The starting design was an 84-residue minibinder, modelled with its fifth strand lying along a strand of the target, S-adenosylmethionine decarboxylase proenzyme from Bacteroidota.

Target sequence: MNELGLHILMEFNDCSLDILNDLESLEVAMNDAAAASKATIIKSVFHQFSPQGVTGVVVVAESHLAIHTWPEHGYAAVDFFTCNLKMDYKKAYDLLVERLNSKNHNFKSIKRGLIVSKSLENELSNS

Starting design: ENLMEVFEEFLPEIEARAEEIAYELKVGKAEGEPMTFVDEDGVEHIALISVEVKNGIAYVKIKFYANIPGELERILMRYPIPLN

Binder residues R74, L76 and R78 made backbone hydrogen bonds to target Q48, F46 and S44, while binder K61, K63 and R78 formed salt bridges with a target helix carrying E24 and E27. All structures and outcomes here were predicted by a model, and none was tested experimentally. Each round made replacements in the template, the best binder so far.

The first round tried R74->H + R78->Q. Beyond their backbone bonds, R74 had rested on target L23 and R78 had paired with target E27. The change was predicted to be severely damaging. No reliable binding arrangement emerged, so contacts could not show which replacement mattered.

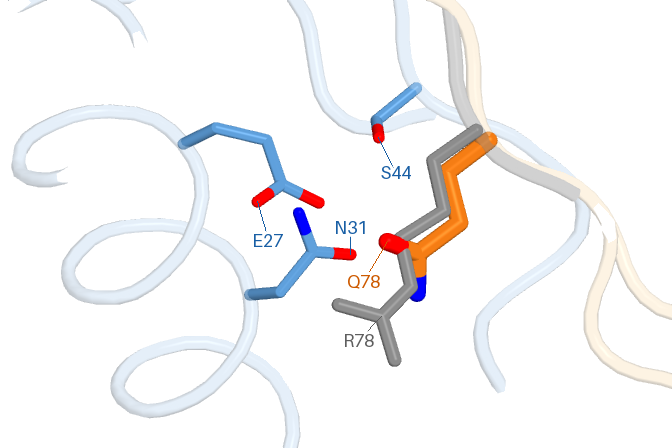
R78->Q is shown with the old side chain in gray, the new in orange, and target E27, N31 and S44 in blue. Each close-up shows one of several predicted models, with close polar atoms joined by dashes; some don't hold up in repeat predictions, and the text doesn't count them.

Next came L3->A + E71->R, at helix and loop positions that had only grazed target H47 and S50, respectively. A weaker binder was expected. Neither new residue held a steady target contact, and such small losses explained little.

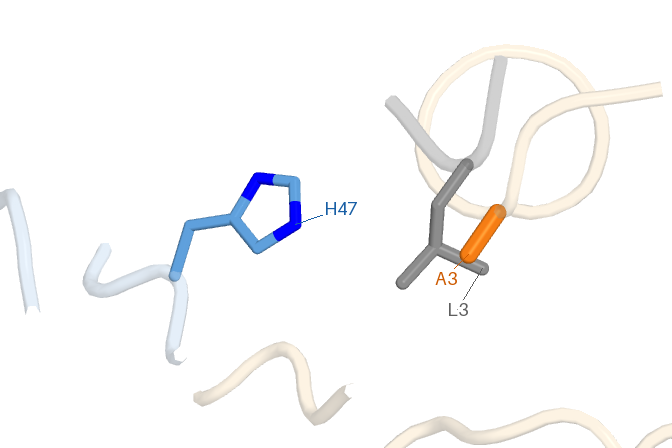
L3->A is shown near target H47.

Round three made E73->A + R74->H. Loop residue E73 had leaned on target H47 and hydrogen-bonded to it, while R74 had met target L23 and Q48. This was predicted to be very damaging, and the binder could not be placed with confidence. Alanine cannot make that side-chain hydrogen bond, which may have contributed.

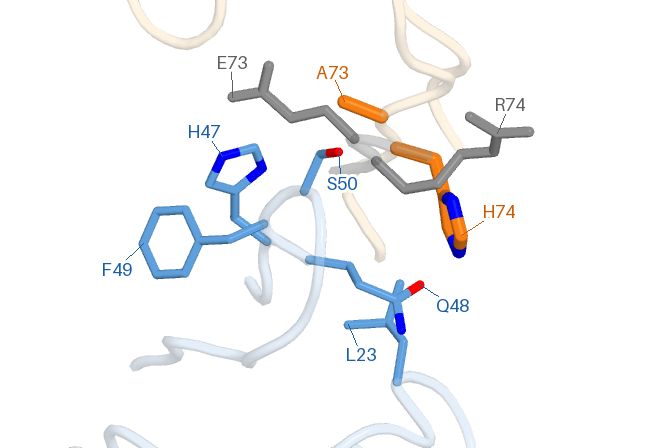
E73->A + R74->H appears with target L23, H47 and Q48.

In I75->M + P80->A, the isoleucine had sat against target H47 and the proline had brushed target I41 and I42. The variant was expected to be a weaker binder. M75 still reached target H47, but E73 stopped packing there and A80 had no steady partner, suggesting a looser fit.

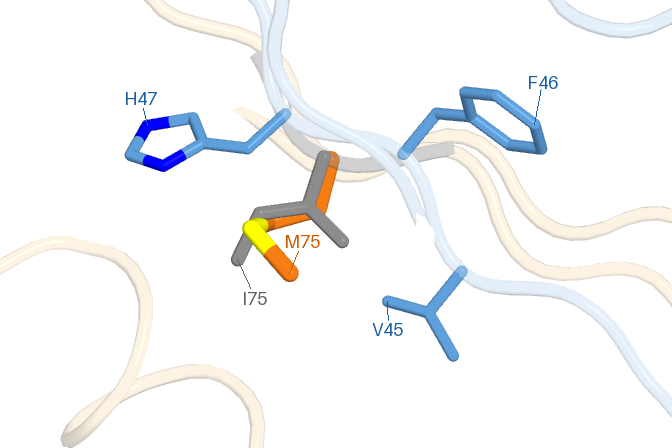
I75->M is drawn beside target V45, F46 and H47.

Round five introduced L72->I + Y79->V, where L72 had covered target S50 and P51, and Y79 had lain against target K43. The pair was predicted to be advantageous and was carried forward as the template. I72 only skimmed the target loop, V79 kept the contact with target K43, and P80 settled onto target I42. Valine suits strands and may have seated this end better, though neither replacement was tested alone.

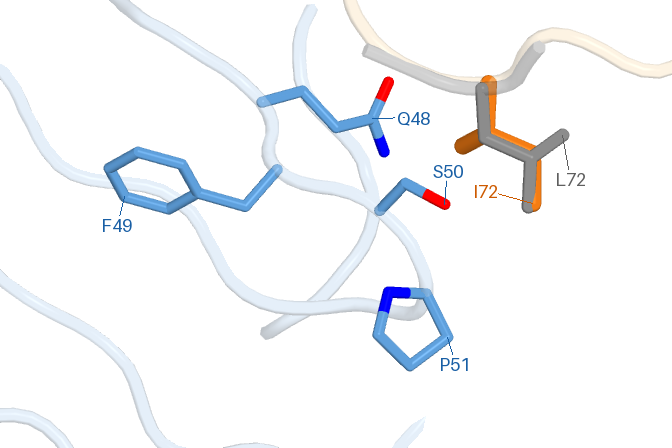
L72->I is shown with target Q48, F49, S50 and P51.

I72->T + E73->A then altered that light touch on the target loop and the hydrogen bond to target H47. A much weaker binder was expected. T72 hydrogen-bonded to target S50, but A73 hardly reached the target, so the new bond apparently did not make up for the old.

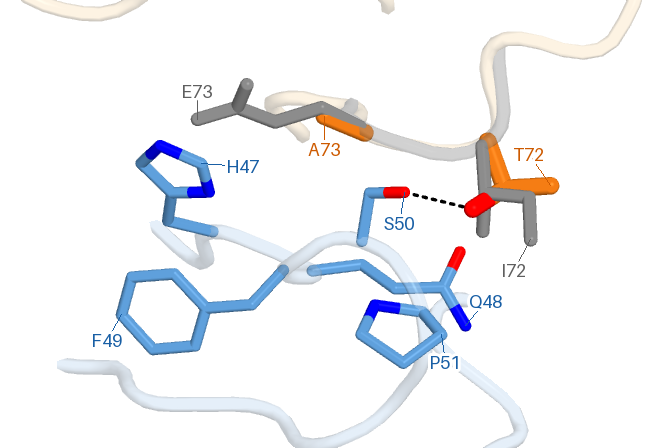
I72->T + E73->A appears along target H47 through P51.

Round seven tried I75->L + L76->F. I75 had contacted target H47, and L76 had nestled against target L23, E24 and E27. The replacements were predicted to be highly damaging, leaving no dependable model of the complex. Both kept hydrophobic character, so shape probably mattered in the middle of the strand.

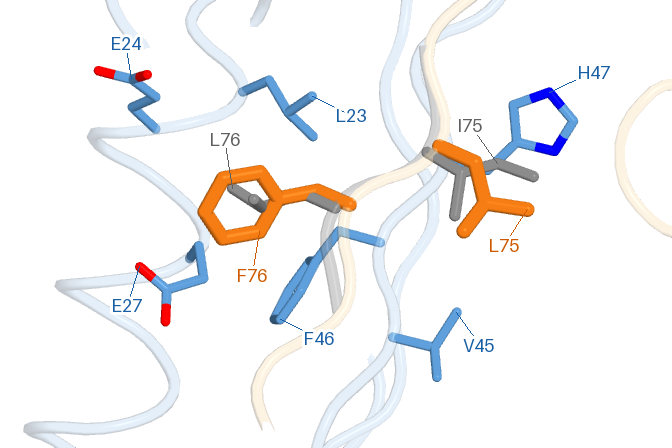
I75->L + L76->F is drawn with target L23, E24, E27, F46 and H47.

With M77->W + P80->Y, aromatics replaced residues that had rested on target V45 and I42, respectively. The design was expected to be a far weaker binder. W77 touched target K43 and V45, and Y80 lay on target I41. These contacts did not explain the decline.

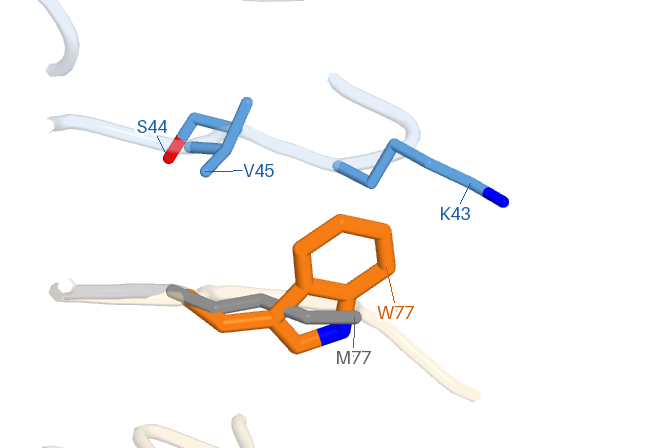
M77->W is shown beside target K43, S44 and V45.

Round nine combined R74->H + V79->F, where the arginine had met target L23 and Q48, and the valine target K43. This was predicted to be strongly damaging. Both new residues kept those partners, but K63 lost its salt bridge to target E24 and P80 left target I42. Accommodating the rings may have disturbed the fit elsewhere.

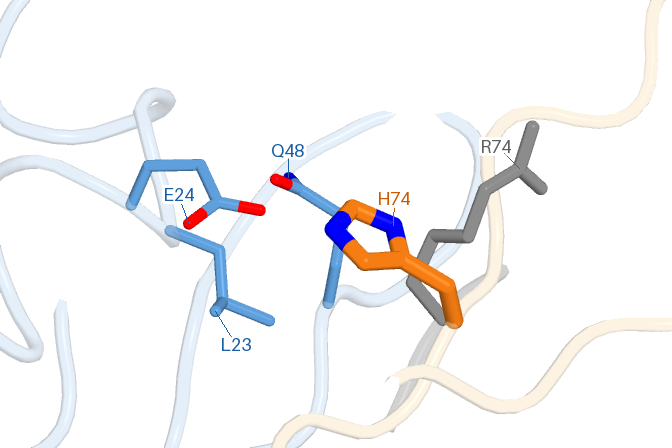
R74->H appears with target L23, E24 and Q48.

R74->E + L76->F changed two strand residues that had both touched target L23. A much weaker binder was expected, and no convincing placement was found. Plausible causes were negative charge near the acidic target helix and extra bulk at binder position 76.

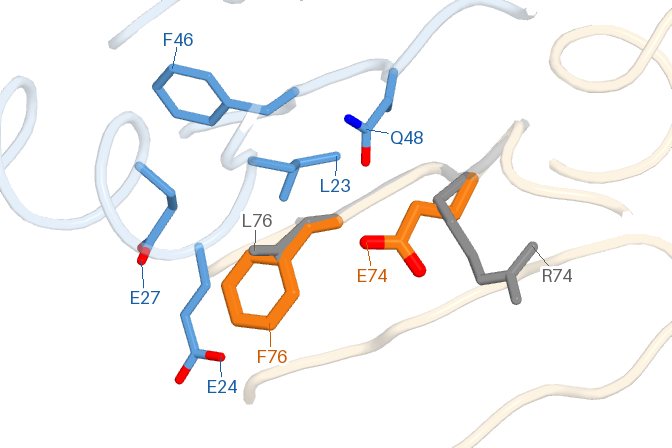
R74->E + L76->F is drawn with target L23, E24, E27, F46 and Q48.

Round eleven made K63->E + R74->I. K63 had formed a salt bridge with target E24, and R74 had contacted target L23 and Q48. The combination was predicted to be severely damaging. I74 retained only target Q48, L76 lost target E24, and E63 sat close to that same glutamate, where like charges probably repelled.

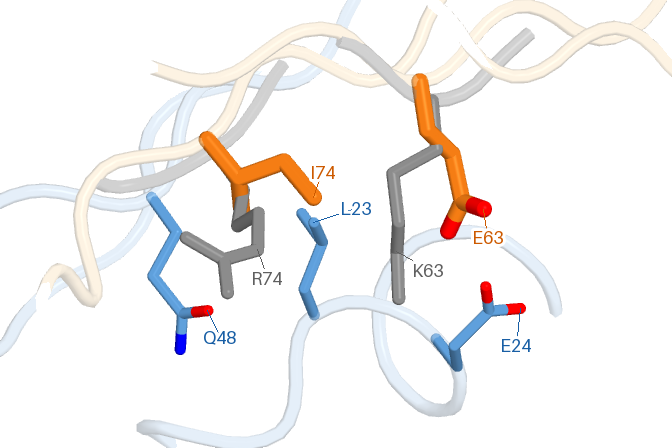
K63->E + R74->I is shown near target L23, E24 and Q48.

In L3->K + E73->M, both old residues had met target H47, L3 faintly and E73 through packing and a hydrogen bond. The result was expected to be a far weaker binder. Its placement was uncertain, though losing the polar partner of target H47 was one possible cause.

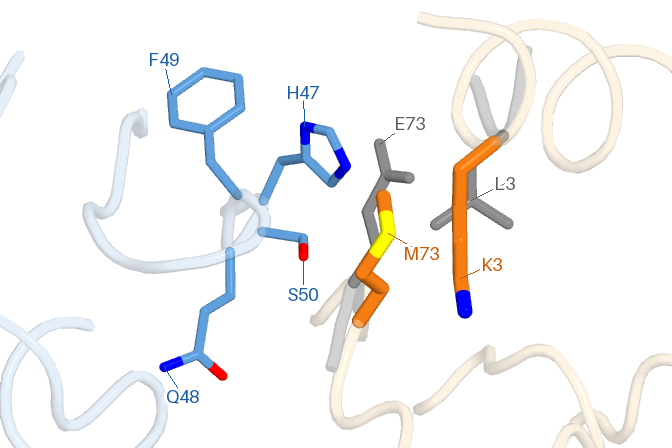
L3->K + E73->M appears with target H47 through S50.

Round thirteen tried H45->Y + I72->N. Binder H45 had made no lasting target contact, and I72 had skimmed target Q48 through P51. The pair was predicted to be damaging. Y45 stayed out of the interface, while N72 lay against target S50 and hydrogen-bonded to the backbone of target P51. The added contacts left the outcome unexplained.

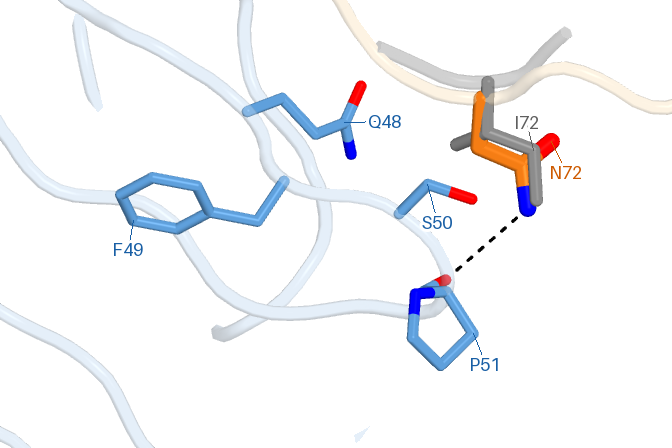
I72->N is drawn beside target Q48 through P51.

L3->I + M4->A altered the binder's first helix, where both residues had grazed target H47, and M4 also target V45. A much weaker binder was expected. Neither replacement kept a steady contact, and the binder shifted on the target, suggesting that this helix helped position the interface indirectly.

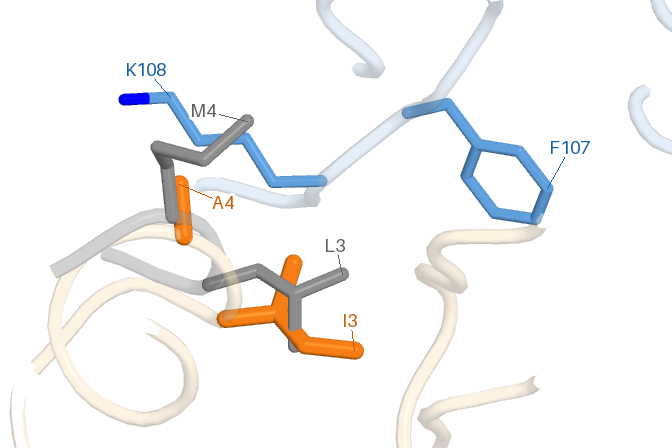
L3->I + M4->A is shown with target F107 and K108, the old binder overlaid on the new pose.

Round fifteen reversed two charges with K61->E + E73->K. In this template K61 had bridged target E24 and E27, and E73 had engaged target H47. The reversals were predicted to be very damaging. No trustworthy complex resulted, perhaps because E61 faced acids and K73 suited the target histidine poorly.

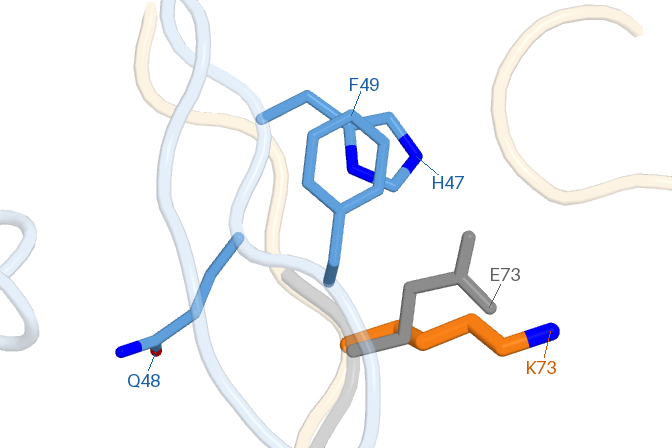
E73->K appears beside target H47, Q48 and F49.

For R74->K + P80->W, the old contacts were target L23 and Q48 for the arginine and target I42 for the proline. The variant was expected to be a weaker binder. K74 kept its backbone bond but left target L23. W80 spread over target I41 through K43 with a backbone bond to target I42, and R78 reached target N31. The broader contact gave no clear reason for the decline.

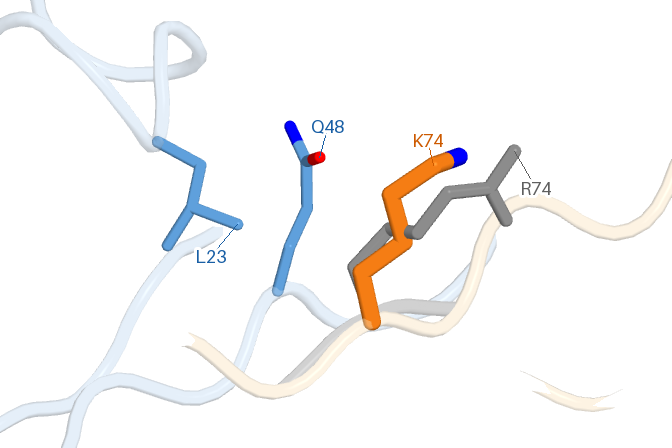
R74->K is drawn with target L23 and Q48.

Round seventeen made I72->D + I75->F, replacing a light touch on target Q48 through P51 and packing against target H47. This was predicted to be highly damaging. D72 met target S50, F75 lay on target V45 instead of H47, and L76 lost target E24. The ring may have fitted poorly where isoleucine had sat.

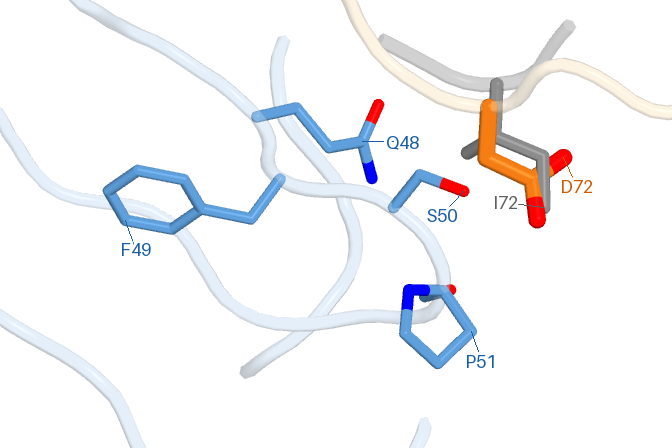
I72->D is shown along target Q48 through P51.

K63->R + R78->F replaced residues that had formed salt bridges with target E24 and E27, respectively. The design was expected to be a stronger binder and became the template. R63 kept its bridge, F78 rested on target I41 while retaining the backbone bond to target S44, and M77 gained target K43. Meanwhile K61 lost its bridge to target E24 and R74 left target L23. New hydrophobic packing may have outweighed the losses, but the credit belonged to the pair.

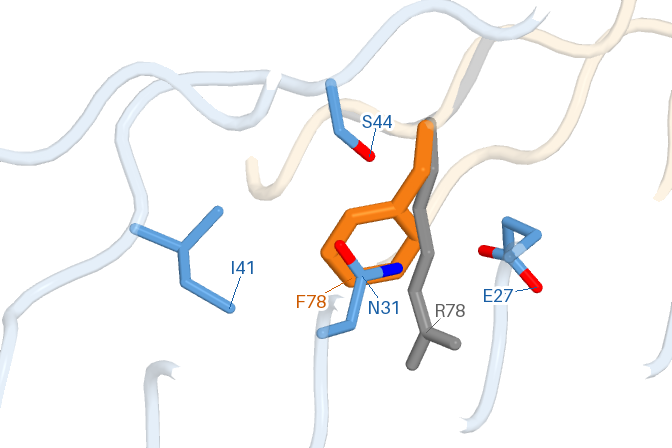
R78->F appears with target E27, N31, I41 and S44.

Round nineteen tried E73->Q + L76->F, where E73 had engaged target H47, and L76 target L23, E24, E27 and F46. The change was predicted to be severely damaging. F76 kept all those partners. Q73 still hydrogen-bonded to target H47 but now packed against target F49 and S50, and I72 settled on target S50 and P51. Contacts alone did not explain this, although lost charge or added bulk might.

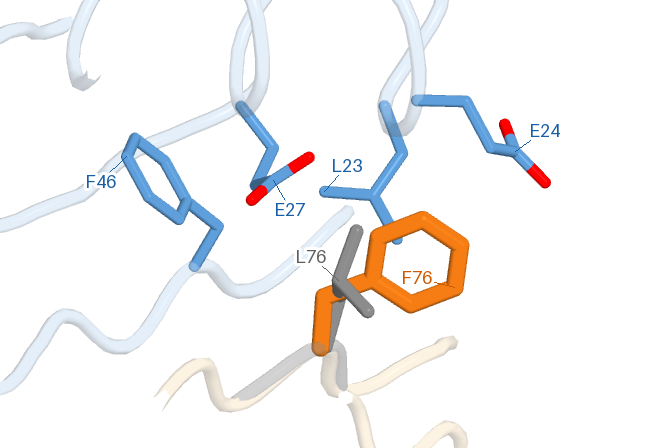
L76->F is drawn with target L23, E24, E27 and F46.

The best design overall came from round eighteen and carried K63->R + L72->I + R78->F + Y79->V. It was expected to be a much stronger binder than the start, and its interface was modelled with confidence.

Final design: ENLMEVFEEFLPEIEARAEEIAYELKVGKAEGEPMTFVDEDGVEHIALISVEVKNGIAYVKIRFYANIPGEIERILMFVPIPLN

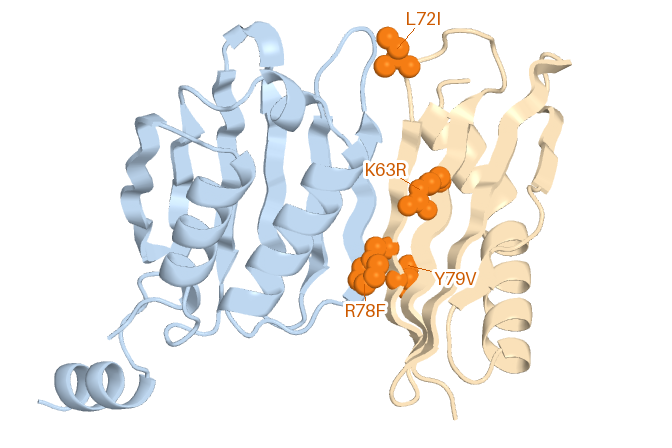
The whole final complex shows the target in pale blue and the binder in pale orange, with side chains that differ from the start as orange spheres.

The predictions favored a binder strand whose backbone at positions 74, 76 and 78 paired with target Q48, F46 and S44. Along it they favored hydrophobic side chains of fitting size: I75 on target H47, L76 against the target helix, M77 on target K43 and V45, and F78 and P80 on target I41. Around these, they favored positive K61 and R63 facing target E27 and E24, glutamate at 73 for target H47, arginine at 74, and the branched pair I72 and V79.

They disfavored designs with acids facing the target helix, phenylalanine at 76, large aromatics at 80, polar residues at 72, or changes at positions 3 and 4 of the binder's first helix. Because replacements always came in pairs, each preference at a single position remained an inference.